# An antibody Fv against a DUF177 domain-containing protein

The target is a DUF177 domain-containing protein from Actinomycetota.

Target sequence: MRTPERNHGLRIVVSDLLRRPGSQRDEERQAFFDDVAITGSAVGPGDPVRLALHLESVNDGIILTGQATATWTGECRRCLRPVTGILSADLLEVFEPHPAEGETQLLEGAHIDVEPVAREAALLGLPLAPLCRADCPGLCPTCGVDLSDGTCSCAPEVVDHRWAALDELR

Starting heavy and light chains, each numbered sequentially: VH: QVQLVQSGAEVKKPGSSVKVSCKASGYNLDEFVANWVRQAPGQGLEWIGQIDPEDGETNYNAKFQGRVTITVDKSTTTAYMELSSLRSEDTAVYFCAGADNEEDPLKLEYWGQGTTVTVSS VL: DIQMTQSPSSLSASVGDRVTITCKASQDIDNDLAWYQQKPGKAPKFLIYYAHFPHWGVPDRFSGSGSGTDFTLTISSLQPEDFATYFCQQLESPPVTFGQGTKLEIK

Folding the sequences together gives this model.
């Protein structure tokens, strides 16, 4: 029974490399995920995680290096506006017949599966608390106006009054 | 899990034919290259031939060319090997062996249990 | 056709011994060599491919080495279940050819 076509190309056949130690090959792939998300940001299911891969055969396996890139979306942690950006993660993986748990990847016969590599790289590259800009002033806690667009006449009592009151309690 | 299950033992007279079956399960038929290998009593392994199930292309050991036919039935995921004009020296255990065509059609990872064919007068 | 010659044809060894089995190809086959284990009455079991990569589930004591024309299967610490006949196979090109086998007897 064949694996669904969407991620078929993420199992890369490496028999040519395994037959010739020290040989190398560059590959390009893309992967789609519906589960690459954290609290502050995500890579959408229609947005590819692009892989630029360098594969090198060594005596007991395959070394994968390269870069994963993807467009992410999220909300500014201060003003809640939609934000988007590019994540980029460096890749370094070793595929071997008897992998060390948590350190190396399984070489399955004469192929490697780069789907887990792409997923992990994208997850680790996602921003936890993105901003629309580094100095975003956020929203007024009283009226909700976007302070980057203007000012409000709300009394500062919510913020300044509580801070001043703490000073008086010394 | 890939499994190859072969048909049962056969006793044949010289000059007759035998057809051995090999049913594959847990394997994508489009990627399954069926190989046949035999082993005479107390002897080593001898490759008979193979078939690519996608286009039906066969490749036979020259020793058997003209006497062997390897076929596949995609609807039942079953490969067959028919050997004609049997002689006493064809007495052997006949194995089917499967290879992943995408990786390497000669890498014989999966083996059936073997089918004993005895040719006696 | 590529001829595969194994040596020795048989050997006896004790549990815990390091044993080596050699296979020689009649021409350069790069790393295109596989090893099989066969116990009496059973089908061959795939062990090593491309000269030195272990198949899934093969114990660490089995290793393969060599390239070109000369290849070696090593069992680093022989176990009782390793009693079997071992075959090499070239993976370079059809017709598929096997070595004649090496029978390993445990003493």
């Amino acid at each position: 029974m064949r694996t669904p076509e969407r991620n078929h190309g993420l199992r890369i056949v490496v028999s040519d490399l395994l037959r010739r130690p020290g040989s190398q090959r560059d590959e390009e792939r893309q992967a789609f995920f519906d589960d690459v998300a954290i609290t502050g940001s995500a890579v959408g299911p229609g947005d590819p995680v692009r892989l630029a891969l360098h594969l090198e055969s060594v005596n007991d396996g395959i070394i994968l290096t390269g870069q994963a890139t993807a467009t992410w979306t999220g909300e500014c942690r201060r003003c809640l506006r939609p934000v988007t950006g590019i994540l980029s993660a460096d890749l370094l993986e070793v595929f071997e017949p008897h992998p060390a748990e948590g350190e190396t990847q399984l070489l399955e016969g004469a192929h490697i599966d780069v789907e887990p590599v792409a997923r992990e790289a994208a997850l680790l590259g996602l921003p936890l608390a993105p901003l629309c800009r580094a100095d975003c002033p956020g929203l007024c806690p009283t009226c909700g106006v976007d302070l980057s667009d203007g000012t409000c006449s709300c009394a500062p009592e919510v913020v300044d009054h509580r801070w001043a009151a703490l000073d008086e309690l010394r | 899990q890939v499994q190859l299950v072969q048909s049962g033992a056969e006793v044949k007279k010289p000059g007759s034919s035998v057809k051995v079956s090999c049913k594959a399960s847990g394997y994508n038929l489009d990627e399954f290259v069926a190989n046949w290998v035999r082993q005479a009593p107390g002897q080593g392994l001898e490759w008979i031939g193979q078939i690519d199930p996608e286009d039906g292309e066969t490749n036979y050991n020259a020793k058997f060319q003209g006497r062997v036919t390897i076929t596949v039935d995609k609807s039942t995921t079953t490969a067959y090997m028919e050997l004609s004009s049997l002689r006493s020296e064809d007495t052997a255990v006949y194995f089917c062996a499967g290879a992943d065509n995408e990786e390497d059609p000669l890498k014989l990872e999966y083996w059936g249990q073997g089918t004993t064919v005895t040719v006696s007068s | 056709d590529i001829q595969m010659t194994q040596s020795p044809s048989s050997l006896s060894a004790s549990v815990g011994d390091r044993v080596t089995i050699t296979c020689k190809a009649s021409q350069d086959i790069d790393n295109d060599l596989a090893w099989y284990q066969q116990k009496p009455g059973k089908a061959p079991k795939f062990l090593i491919y491309y000269a030195h990569f272990p198949h899934w589930g093969v114990p660490d004591r089995f290793s393969g080495s060599g390239s070109g024309t000369d290849f070696t299967l090593t069992i680093s610490s022989l176990q009782p279940e390793d009693f079997a006949t071992y075959f090499c196979q070239q993976l370079e090109s059809p017709p598929v050819t096997f070595g004649q086998g090496t029978k390993l007897e445990i003493k």

The structures and binding effects described here are a model's predictions, not measurements.

## 1. Heavy E103F

The binding outlook for heavy E103F is likely much poorer. In CDR-H3, E103 hydrogen-bonds to target S15 through its backbone and to target A110 and H111 through its side chain. With phenylalanine, the complex cannot be modelled reliably. Either the lost hydrogen bonds or the ring's bulk could be responsible.

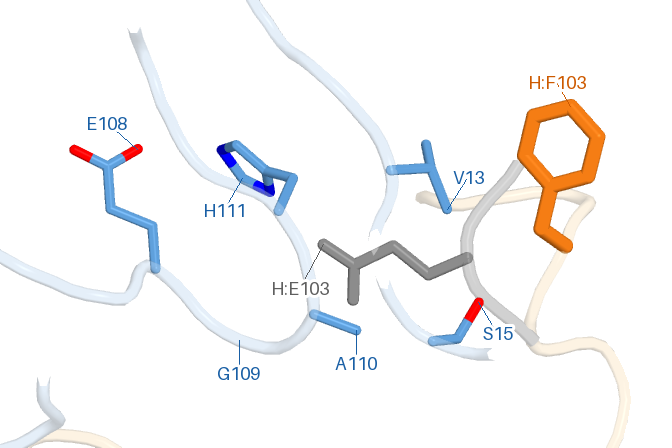
Heavy E103F laid onto the earlier pose near target S15, A110 and H111, with the old side chain gray, the new one orange and target residues blue. Throughout, dashed lines are the polar contacts of just the one model drawn; only those that persist from model to model count as bonds in the text.

## 2. Light F53L

Light F53L probably binds far more loosely than the running best. F53, in CDR-L2, rests against target L18, D60 and L107, and the leucine version has no dependable binding geometry. Leucine is still hydrophobic, so I suspect this patch needs the broad face of a ring.

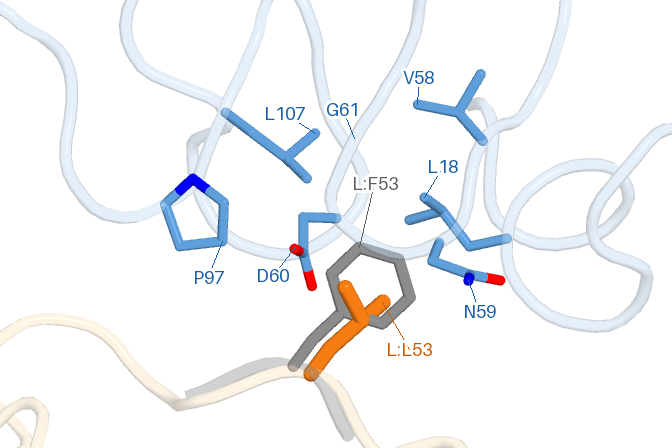
Light F53L with target L18, D60 and L107.

## 3. Heavy E103D and light Y49W

Here we pair heavy E103D with light Y49W, and predicted binding is diminished. Aspartate has less reach toward target H111, while tryptophan lacks the hydroxyl with which framework Y49 can bond to the backbone of target G109. The placement becomes uncertain, and either replacement could be the cause.

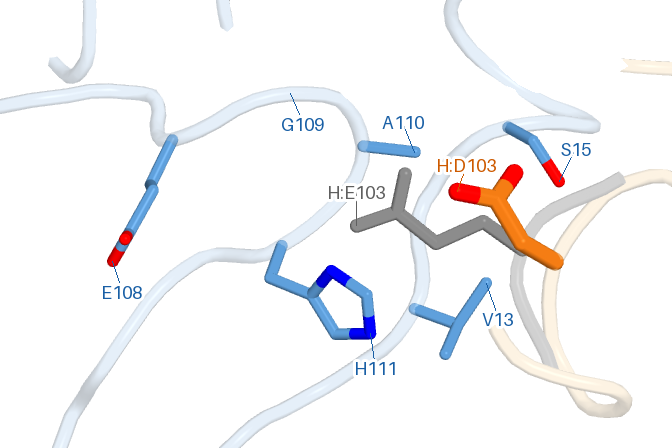
Heavy E103D with target S15, A110 and H111.

## 4. Heavy P53S, E57K and E103D

With heavy P53S, E57K and E103D, the modelled complex seems much more loosely bound. No convincing arrangement emerges. P53 and E57, in CDR-H2, have no lasting hold on the target, so any effect of theirs is presumably indirect. The shortened acid at 103 is again a suspect, but is not tested alone.

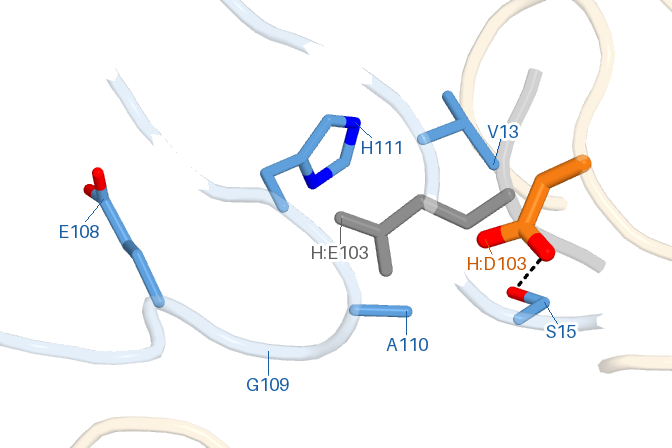
Heavy E103D near target V13, S15 and H111.

## 5. Heavy K107L

Following heavy K107L, the Fv is expected to bind far more weakly. This CDR-H3 lysine only grazes target G109, yet the model cannot dock the leucine version with confidence. So slight a contact does not explain the loss; perhaps the lysine supports the loop's shape.

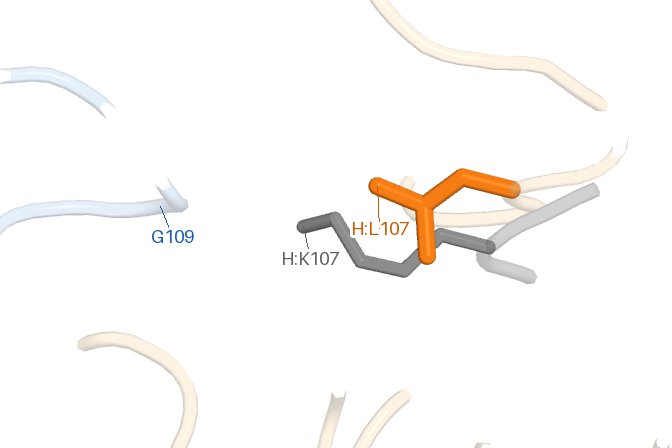
Heavy K107L with target G109.

## 6. Light H52R, F53W and W56P

Introduced together, light H52R, F53W and W56P improve predicted binding, giving a new running best. All three lie in CDR-L2. R52 keeps the histidine's hydrogen bond to the backbone of target N59 and also bonds to and packs against its side chain. W53 retains the phenylalanine's contacts, extends to target G61 and P97, and hydrogen-bonds to the backbone of target L18, something an indole NH allows. P56 settles against target E108 and G109, where tryptophan had no stable partner.

Nearby, light N31 trades packing against target R19 and P21 for a bond to the R19 backbone, and light D60 meets target H98. Heavy E103 loses its bond to target A110. The loop seems to fit more fully, though the credit belongs to the trio.

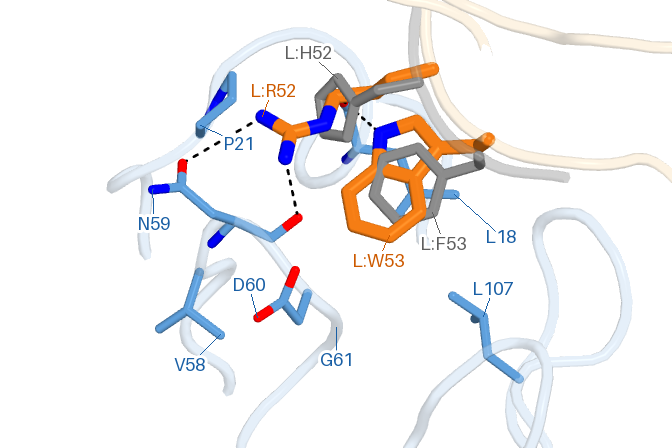
Light F53W and H52R with target L18, N59, D60, G61 and L107.

## 7. Light P56Y

For light P56Y, the predicted outlook is negative. Tyrosine touches target L106 and E108 instead of E108 and G109. Heavy D104 gains a salt bridge to target R19, but light D30 and D32 lose theirs to target R20, and light R52 loses a hydrogen bond to target N59. Swapping compact, rigid proline for a large aromatic may shift the whole light chain's seating.

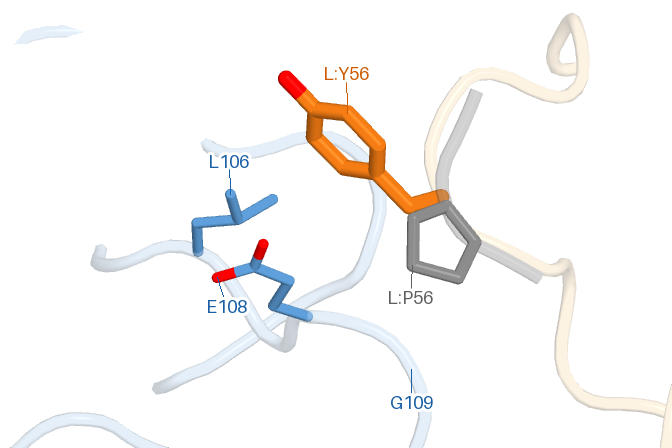
Light P56Y with target L106, E108 and G109.

## 8. Light R52T

Light R52T is probably far looser than the running best. Arginine engages both the backbone and side chain of target N59, whereas threonine leaves the binding mode unresolved. It can donate a hydrogen bond, but is likely too short to do so here.

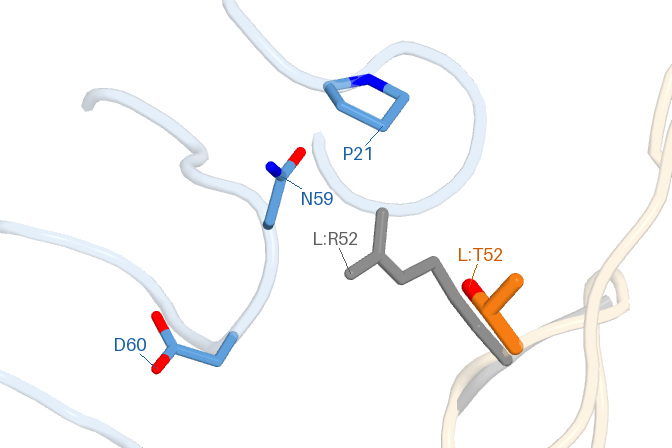
Light R52T with target P21, N59 and D60.

## 9. Light Y49R and Y50N

Next come light Y49R and Y50N, which sharply reduce predicted binding. In the running best, Y49 only brushes target A110, while Y50 lies across the helical residues S15, L18 and R19 of the target. Without these rings there is no credible docking. Losing the packing at 50 is a plausible cause, though the pair cannot be separated.

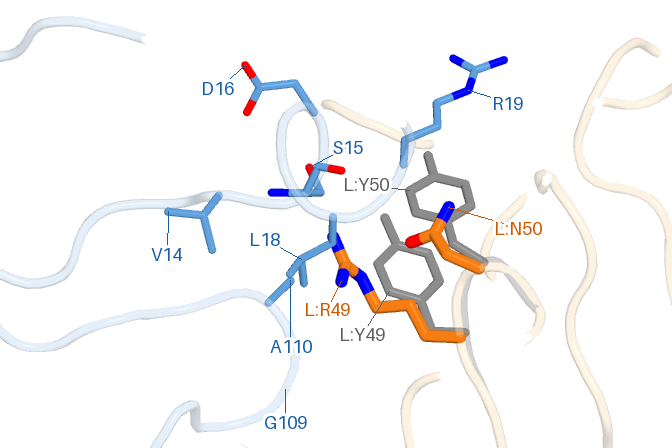
Light Y49R and Y50N laid onto the earlier pose near target S15, L18, R19 and A110.

## 10. Heavy E103V

With heavy E103V, the modelled complex seems more tightly bound, and this becomes the running best. Valine keeps the backbone hydrogen bond to target S15 and the packing against A110, while giving up the contacts with H111. The carboxylate is thus dispensable. A small nonpolar group may suit this spot because it avoids the cost of stripping water from a charge.

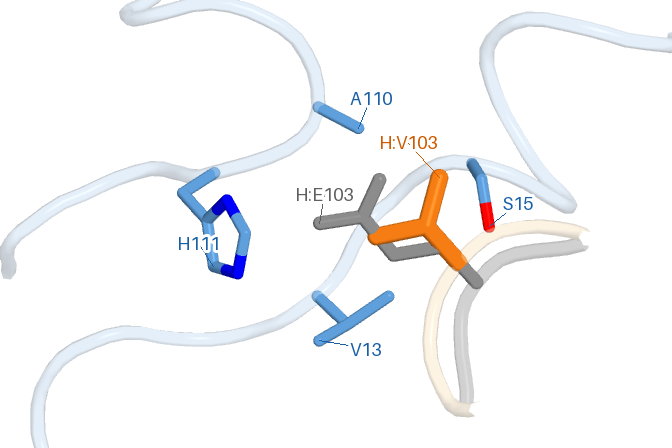
Heavy E103V with target V13, S15, A110 and H111.

## 11. Heavy V103H

After heavy V103H, binding is predicted to be much weaker. Histidine merely skims target V13 and S15, losing both the backbone bond and the packing against target A110. Taken with the phenylalanine result, this suggests that a ring keeps the loop from sitting down.

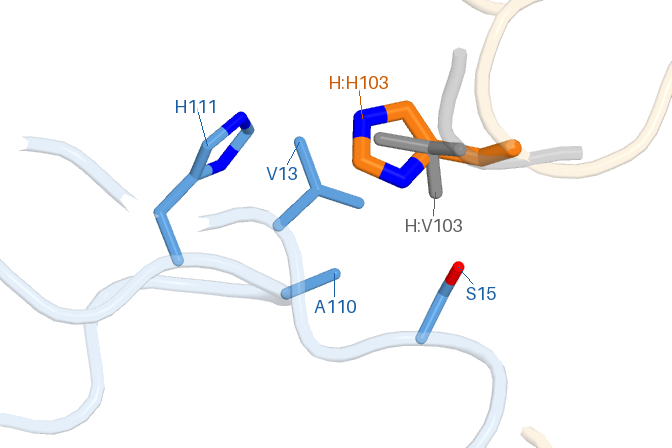
Heavy V103H with target V13, S15 and A110.

## 12. Heavy E102W and light R52V

Combining heavy E102W with light R52V impairs predicted binding. Tryptophan, like the glutamate, makes only glancing contact with target V13 and S15, although heavy V103 now packs against target V13. Light V52 loses the hydrogen bond to target N59. That loss echoes the threonine result and is the likelier cause, but is not isolated here.

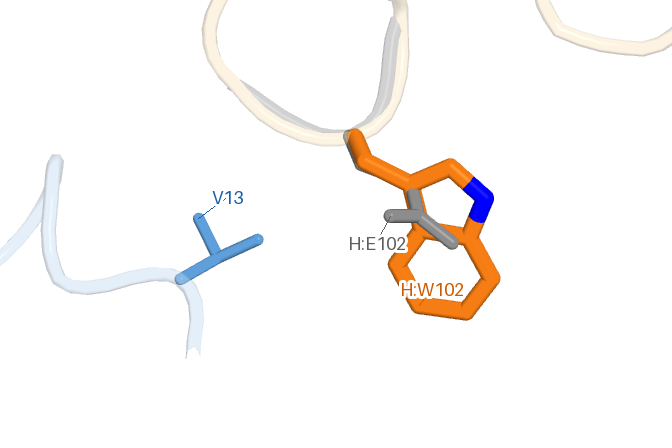
Heavy E102W with target V13.

## 13. Light Y49F and E92K

Light Y49F with E92K has a likely positive binding outlook, and the pair is carried forward. By now, Y49 packs against target L18, G109 and A110 and hydrogen-bonds to the backbone of the last two. Phenylalanine keeps the packing without the bonds, so the ring seems to matter more than the hydroxyl. Position 92, in CDR-L3, stays at the fringe of target R19 with either charge, and heavy V103 gains packing against target V13. These contacts do not show which replacement helps.

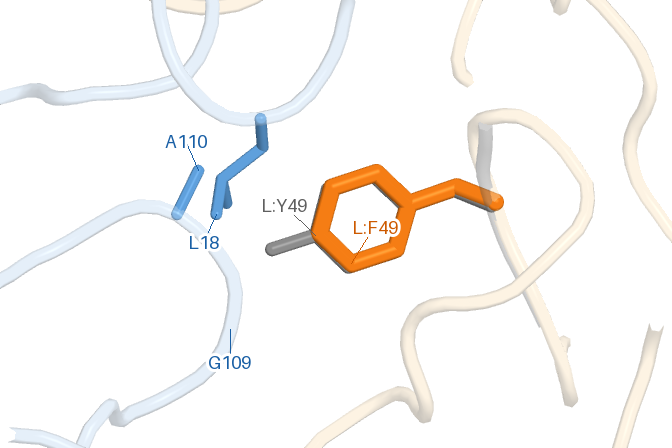
Light Y49F with target L18, G109 and A110.

## 14. Heavy E102D, light F49M and Y50R

Heavy E102D with light F49M and Y50R probably binds far more loosely than the running best. The model finds no trustworthy placement. Heavy E102 is peripheral, whereas both light-chain rings press on target L18, and arginine at 50 would bring a positive charge near target R19. Those changes look more suspicious, though none is tested alone.

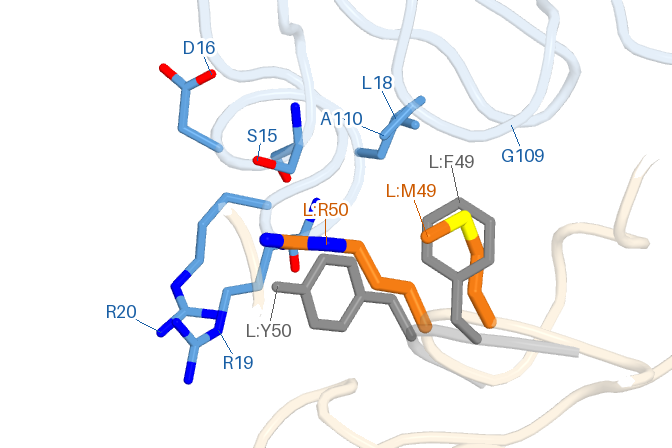
Light Y50R and F49M laid onto the earlier pose near target S15, L18, R19 and A110.

## 15. Heavy E31D

Here we examine heavy E31D, which leaves predicted binding essentially unaffected. Neither acid at this CDR-H1 position makes sustained contact with the target. Light D30 picks up packing against target R20, without evident benefit, and the running best stands.

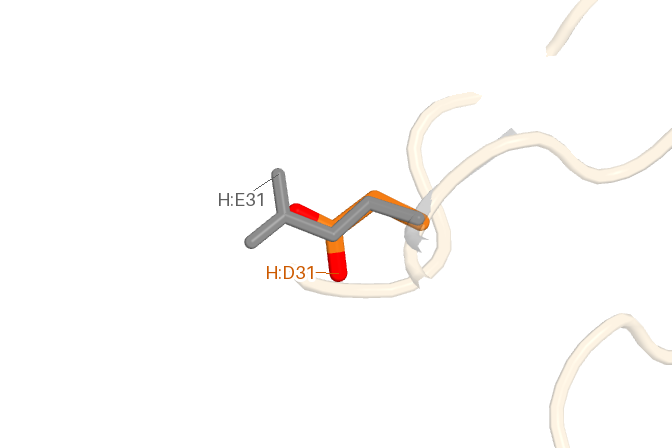
Heavy E31D, with no target residue close enough to draw.

## The best design and what the target wants

Design 13 is the best overall, with a confidently modelled interface and far stronger predicted binding than the start. It carries heavy E103V and light Y49F, H52R, F53W, W56P and E92K.

Its sequences: VH: QVQLVQSGAEVKKPGSSVKVSCKASGYNLDEFVANWVRQAPGQGLEWIGQIDPEDGETNYNAKFQGRVTITVDKSTTTAYMELSSLRSEDTAVYFCAGADNEVDPLKLEYWGQGTTVTVSS VL: DIQMTQSPSSLSASVGDRVTITCKASQDIDNDLAWYQQKPGKAPKFLIFYARWPHPGVPDRFSGSGSGTDFTLTISSLQPEDFATYFCQQLKSPPVTFGQGTKLEIK

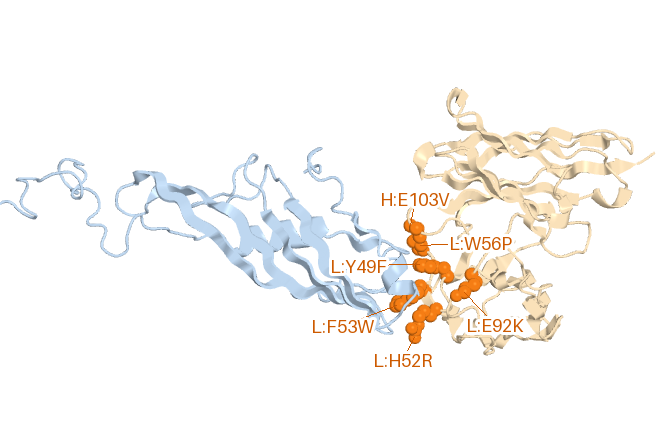
The final complex, with the target pale blue, the binder pale orange and side chains that differ from the start as orange spheres.

The predictions favor an aromatic cluster at light 49, 50 and 53 around target L18, here phenylalanine, tyrosine and tryptophan. Beside it, they favor a long hydrogen-bond donor at light 52 for target N59 and a compact proline at light 56 against target E108 and G109. Light D30 and D32 supply acids for target R20 and R19, although neither was varied. At heavy 103, valine is preferred, packing against target V13 and A110 while its backbone bonds to S15.

The replacements to avoid are rings at heavy 103, short side chains at light 52, tyrosine at light 56 and leucine at heavy 107. Every design that puts a nonaromatic residue into the light-chain cluster is also predicted to bind far more weakly, though only position 53 was tested alone.